Engineer: The target is type I restriction endonuclease subunit R from Cyclobacteriaceae, possibly a single domain of it: MNQEDFPPFPFPQLTIPTFEPRLDFKEDKWWIFDSLRKKFLVLTPEEWVRQHWIQFLILGKNYPKGLFSIEKGMKYNSLQKRTDVLVFDRNGLPYLLIECKAPEVKLNAQVLSQAMTYLHRIECPHLILSNGLNHLVFSWSEKENKLLQSQDLPKSPN

The starting minibinder is: EDLQELLKLWEKFRESKDKEEMIKILREIFEKNDVESSFELLKFGVDKEGQKILKEIYEEFKKER

Computed backbone of the complex, before any changes:
């Protein structure tokens, strides 16, 4: 058992609810199965955070898998950063942007302002900014006509 | 640096109707955080008067570089 469990798994436990990852070790790297792309991706600290959010939203919050964007048209792709997960509503409009950072990345004004700028450009009503250990949620308030920090995750889009 | 403090100050700035209070808050934010990133963040959720004050204080800190 112990000698056959080599190599070590250097990815930390996060504060996002756990899931059962499909893992593989090859080419001296860990790989994780991405159910959206239906293939193994090289596992990085940031990808670890991203996969936790994807699975939590799908399995724990009943987000429809088909509303997640892996590849979007040039309009959104040219504005979307590599670490984003973008969920659409049933009308094809942006609904939730998830900006994932590696756990060692400090969430600060730089990280937040970059996420907010992108969120504003795509007119997305919800933002999760997360490094897997700390999380910020922002939701558009119709009453206040501005984006406000929220204590709750947005509900699944219909 | 301290994200929770930044978020509190940002909310206070967006809620304030007092020009002197807004200036004080902005100076504290710009002193403790990256100026360019703070400027971009602070534009969200303020009216035209708030954006004018924000720009004045931002230009003040930009000149000190």
């Amino acid at each position: 058992m112990n000698q056959e469990d080599f190599p070590p798994f250097p990815f930390p436990q996060l504060t996002i609810p756990t899931f059962e990852p499909r893992l593989d070790f090859k080419e001296d790297k860990w790989w994780i199965f991405d159910s959206l792309r239906k293939k193994f991706l090289v596992l990085t600290p940031e990808e670890w955070v991203r996969q936790h959010w994807i699975q939590f939203l799908i399995l724990g919050k009943n987000y429809p898998k088909g509303l997640f964007s892996i590849e979007k048209g040039m309009k959104y792709n040219s504005l979307q950063k590599r670490t984003d997960v973008l969920v659409f509503d049933r009308n094809g409009l942006p609904y939730l942007l998830i900006e994932c950072k590696a756990p060692e990345v400090k969430l600060n004004a730089q990280v937040l302002s970059q996420a907010m700028t992108y969120l504003h450009r795509i007119e997305c009503p919800h933002l999760i900014l997360s490094n897997g250990l700390n999380h910020l949620v922002f939701s558009w308030s119709e009453k206040e006509n501005k984006l406000l920090q929220s204590q709750d995750l947005p509900k699944s889009p219909n | 640096e301290d994200l929770q403090e930044l978020l509190k100050l940002w909310e206070k700035f967006r809620e304030s109707k007092d020009k002197e209070e807004m200036i004080k808050i902005l100076r504290e934010i710009f002193e403790k955080n990256d100026v360019e990133s703070s400027f971009e963040l602070l534009k969200f959720g303020v009216d035209k008067e708030g954006q004018k004050i924000l720009k004045e204080i931002y230009e003040e800190f930009k000149k000190e570089r």

Analyst: All structures and binding outcomes here are computed, not measured.

Engineer: In the binder, E15 has no stable target contact, while S37 rests against target A109 and Q110. I'm tempted to drop E15F/S37G. Would that mean missing a better binder?

Analyst: Yes, keep it; predicted binding improves, making it the current lead. F15 lies against target E144, K146 and L148, while G37 only grazes the target's helix. Binder L41 gains target A109, and binder G45's backbone hydrogen-bonds to target K146. Added nonpolar contact and a closer fit may both help.

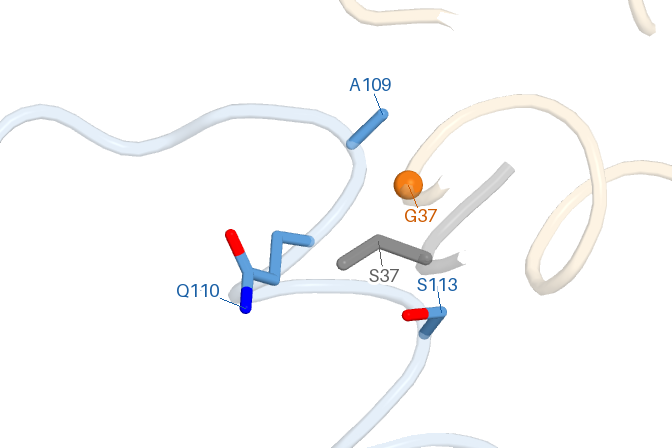
S37G beside target A109, Q110 and S113, with the old side chain gray, the new orange and target residues blue. In every panel, a dashed line is a polar contact in that particular model; the text goes by what most predictions agree on, which may be fewer bonds.

Engineer: Binder E11 has no lasting target contact. Would E11Q be worth keeping?

Analyst: Not especially; predicted binding barely changes, so the lead stands. Q11 merely brushes target L148, and the charge seems unimportant.

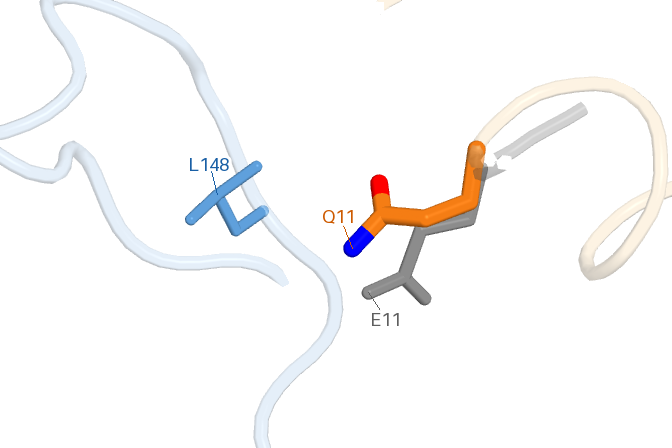
E11Q beside target L148.

Engineer: Binder L41 sits against target A109, L112 and S113, and binder F44 against target M116, T117 and H120. Rate L41K/F44G.

Analyst: Most likely very harmful, with no reliable binding pose predicted. Putting a charge against a largely nonpolar patch and removing an aromatic ring could each be responsible.

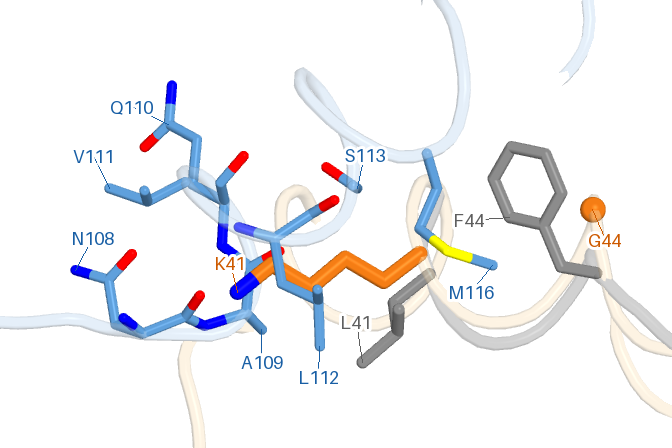
L41K/F44G overlaid on the lead's pose, with target N108 through S113 and M116.

Engineer: Characterise L41F alone, replacing that same leucine against target A109, L112 and S113.

Analyst: Predicted binding is severely impaired. F41 keeps target L112 and S113 but trades A109 for M116. Since the side chain stays hydrophobic, shape is the likely problem.

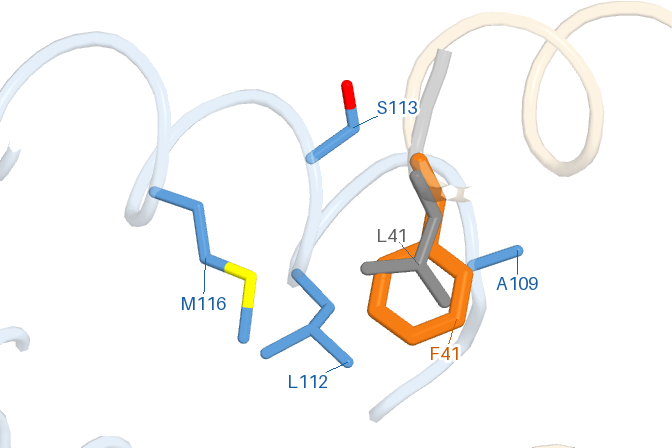
L41F beside target A109, L112, S113 and M116.

Engineer: Binder L3 contacts target L107, N108 and L136, binder S38 grazes target A109, and binder G45 has its backbone bond to target K146. Would skipping L3W/S38L/G45V cost me a better binder?

Analyst: No, drop it; predicted binding falls sharply, and no dependable pose emerges. Every replacement adds bulk, so crowding is plausible, though I can't single one out.

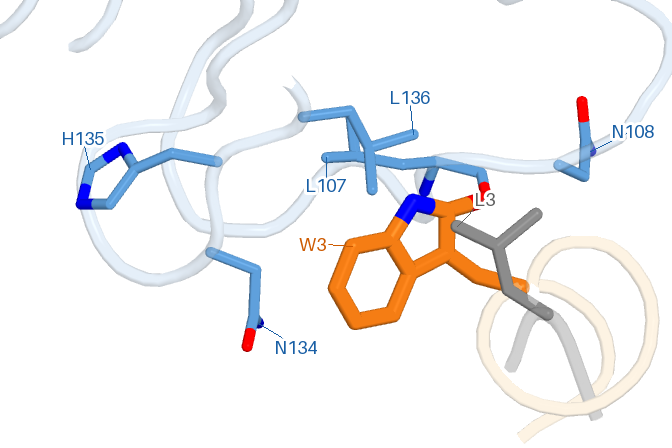
L3W beside target L107, N108, N134, H135 and L136.

Engineer: Binder E40 skims target S113, and binder F44 covers target M116, T117 and H120. If E40Q/F44L were adopted, would it be worth keeping?

Analyst: No, predicted binding declines steeply. Q40 still skims target S113, but L44 retains only M116, and binder L41 loses target A109. I suspect the missing ring, although E40Q may contribute.

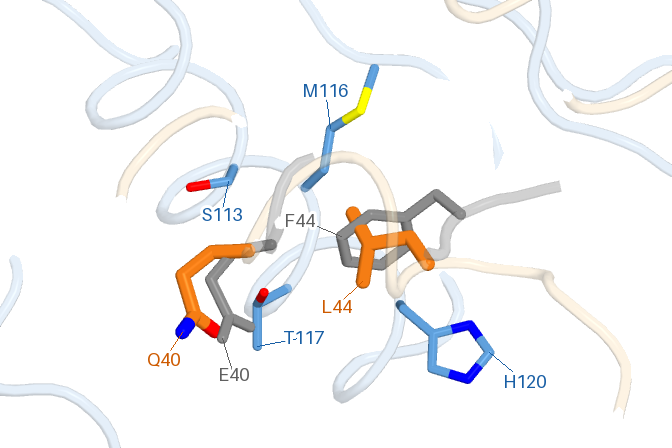
E40Q/F44L beside target S113, M116, T117 and H120.

Engineer: Binder L6 touches target A109, binder F15 meets target E144, K146 and L148, and binder L41 meets target A109, L112 and S113. Rate L6V/F15M/L41I.

Analyst: Very harmful in the prediction, which finds no convincing pose. All remain hydrophobic, again suggesting that shape matters, but the blame can't be divided.

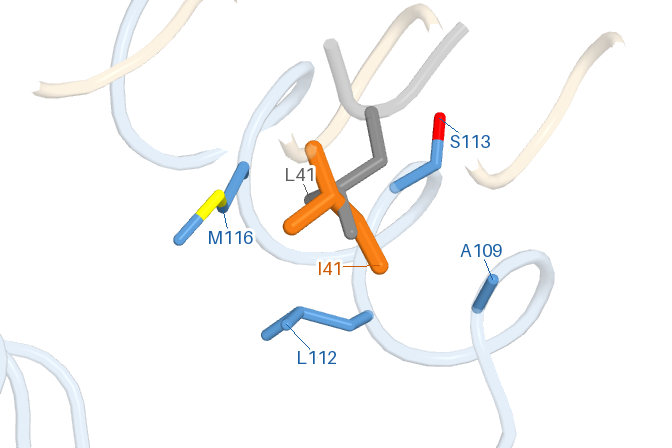
L41I beside target A109, L112, S113 and M116.

Engineer: Binder L7 contacts target L136, binder S38 brushes target A109, and binder F44 lies over target M116, T117 and H120. Characterise L7I/S38A/F44H.

Analyst: Improved predicted binding; this becomes the current lead. I7 reaches target L112, L136, F138 and Q149, while A38 still brushes A109. H44 keeps target M116 and T117 and hydrogen-bonds to S113. Binder Q4 also gains a hydrogen bond to target Q149, and binder E40's backbone one to target S113. Isoleucine may fit the hydrophobic patch better, and histidine offers a ring with polar atoms, but neither is isolated.

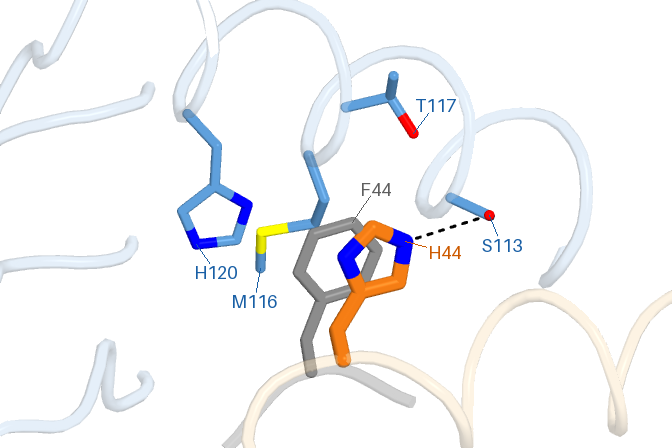
F44H beside target S113, M116, T117 and H120.

Engineer: Binder I29, in the second helix, makes no steady contact with the target. I'm tempted to drop I29A. Would I miss a better binder?

Analyst: Yes, it is predicted to bind better and becomes the current lead. A29 has no stable target contact either, but binder L3 gains target A109, binder E11 hydrogen-bonds to target Q149's backbone, and binder L41 loses target S113. Perhaps the binder's helices settle differently; the effect looks indirect.

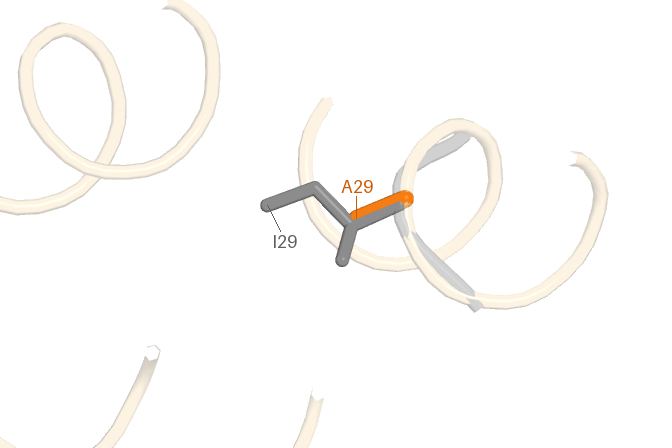
I29A, with no target residue near enough to draw.

Engineer: Binder E1 now forms a salt bridge with target K106, and binder L6 grazes target A109. Would E1I/L6H be worth adopting?

Analyst: No, predicted binding drops heavily, without a trustworthy pose. Isoleucine cannot form that salt bridge, and a polar histidine may disturb the binder's own packing.

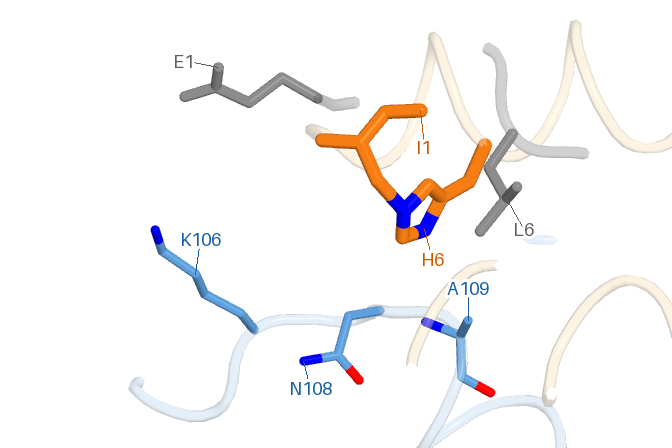
E1I/L6H beside target K106, N108 and A109.

Engineer: Rate E11Q on this lead, where binder E11 hydrogen-bonds to target Q149's backbone.

Analyst: Neutral, most likely; the lead stays. In the model, Q11 only brushes target L148 and Q149, so that bond appears dispensable.

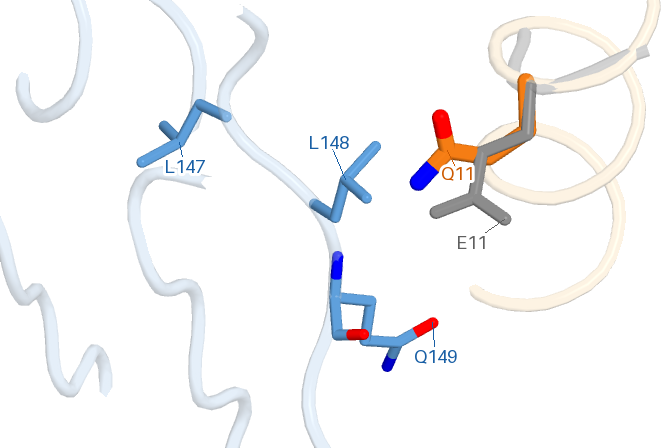
E11Q beside target L147, L148 and Q149.

Engineer: Characterise E11Q/G50A, which alters that same glutamate and binder G50, a fourth-helix residue without stable target contact.

Analyst: Predicted binding is essentially unchanged, as is the lead. Q11 again grazes target L148 and Q149, and A50 forms no lasting contact. Binder R14 gains contact with target K146, to no evident benefit.

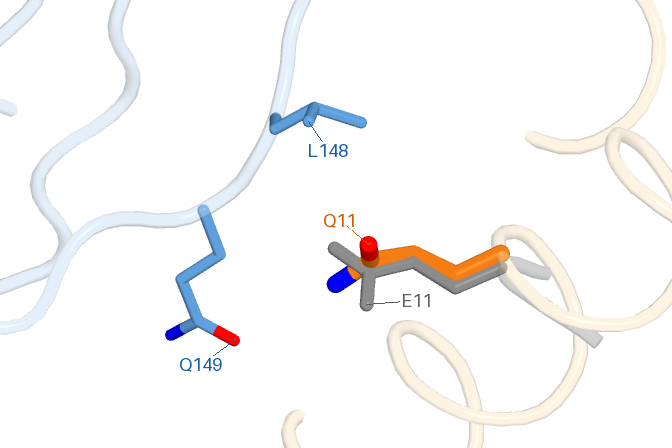
E11Q beside target L148 and Q149.

Engineer: Binder I7 contacts target L112, L136 and F138, binder E11 bonds to target Q149, and binder F15 meets target E144, K146 and L148. Would dropping I7V/E11Q/F15N lose a better binder?

Analyst: No, predicted binding declines. V7 keeps only target F138, Q11 grazes Q149, and N15 swaps the ring's contacts for a hydrogen bond to K146. Since E11Q alone is neutral, lost hydrophobic contact at binder position 7, 15 or both is the likely cause.

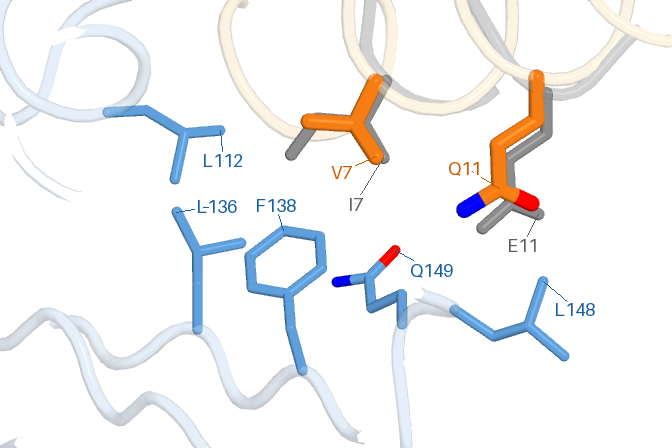
I7V/E11Q beside target L112, L136, F138, L148 and Q149.

Engineer: Binder R14 hydrogen-bonds to target L147's backbone, binder E40's backbone bonds to target S113, and binder I57 has no steady target contact. Would R14K/E40A/I57V be worth keeping?

Analyst: Yes, predicted binding improves, and it becomes the current lead. K14 and A40 preserve those bonds, and V57 has no stable contact either. Binder E11 gains target L148, while binder L3 loses target L136. These small shifts don't explain the gain.

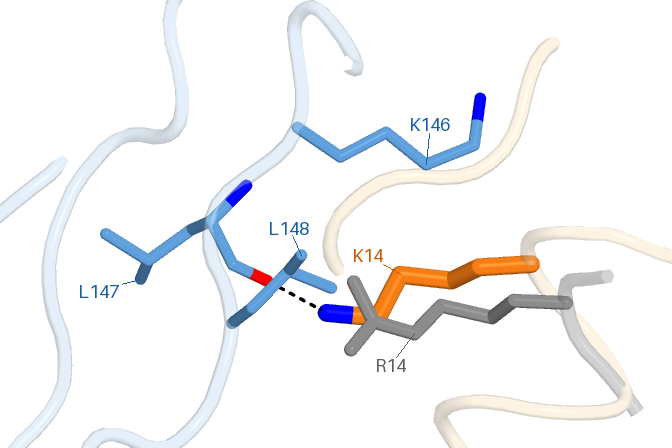
R14K beside target K146, L147 and L148.

Engineer: Binder Q4 hydrogen-bonds to target Q149, and binder I7 nestles against target L112, L136, F138 and Q149. Rate Q4T/I7T.

Analyst: Strongly harmful, by prediction. T4 loses steady contact, and T7 hydrogen-bonds to target Q149 but gives up the hydrophobic patch. A polar bond probably can't replace that packing, though Q4T may also cost something.

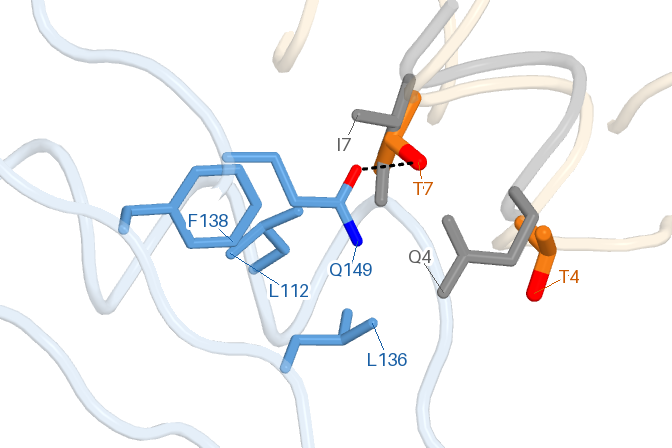
Q4T/I7T beside target L112, L136, F138 and Q149.

Engineer: Binder Q4 bonds to target Q149, binder K14 bonds to target L147's backbone, and binder A38 skims target A109. Characterise Q4V/K14F/A38I.

Analyst: Badly impaired predicted binding, with no credible pose. Valine and phenylalanine side chains cannot make those hydrogen bonds, and isoleucine may crowd the target's helix.

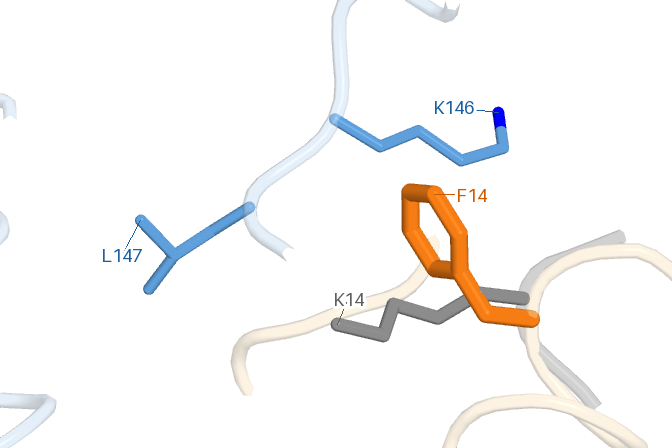
K14F overlaid on the lead's pose, with target K146 and L147.

Engineer: Binder G37 grazes target A109 and Q110, and binder L41 contacts target A109 and L112. Binder H44 bonds to target S113 and rests on M116 and T117. If I drop G37W/L41W/H44L, do I miss a better binder?

Analyst: No, predicted binding is far poorer, and the pose is unresolved. The tryptophans probably don't fit against the target's helix, and leucine lacks histidine's hydrogen-bonding ring.

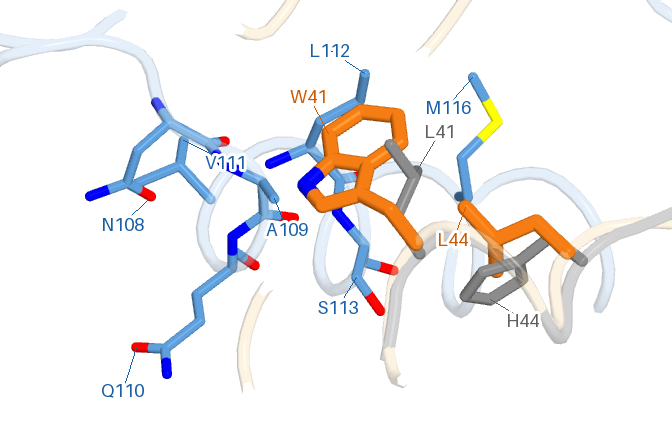
L41W/H44L overlaid on the lead's pose, with target N108 through S113 and M116.

Engineer: Which design is best overall?

Analyst: The current lead, carrying L7I/R14K/E15F/I29A/S37G/S38A/E40A/F44H/I57V. It has a confidently modelled interface and is predicted to bind far better than the start: EDLQELIKLWEKFKFSKDKEEMIKILREAFEKNDVEGAFALLKHGVDKEGQKILKEVYEEFKKER

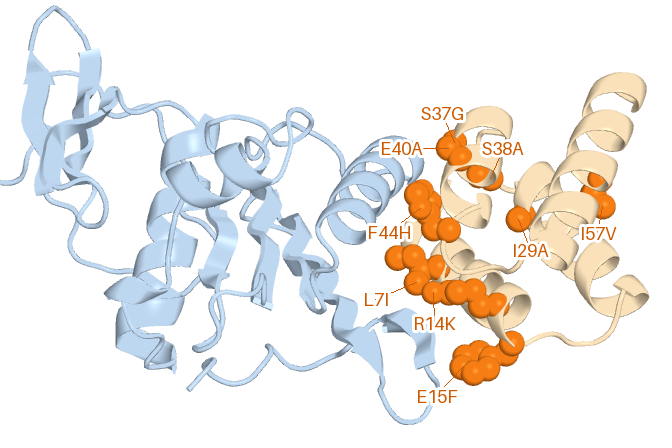
The final complex, with the target pale blue, the binder pale orange and side chains that differ from the start as orange spheres.

Engineer: What does this target want from a binder?

Analyst: The predictions favor well-fitted hydrophobic side chains along the binder's first helix: L3 against target L107 through A109, I7 against target L112, L136 and F138, W10 against target M116 and F138, and F15 against target K146 and L148. Beside them, binder Q4 and K14 supply hydrogen bonds to target Q149 and L147's backbone, while binder position 11 accepts glutamate or glutamine.

Facing the target's helix, they favor small residues at binder positions 37 and 38, leucine at 41, and a ring at 44, where histidine also bonds to target S113. Alanine at binder position 29 appears to help indirectly.

They disfavor phenylalanine at binder position 41. With less certainty, since those replacements come in combinations, they also disfavor bulk at 37 and 38, smaller or polar side chains at 7 and 15, and losing the ring at 44.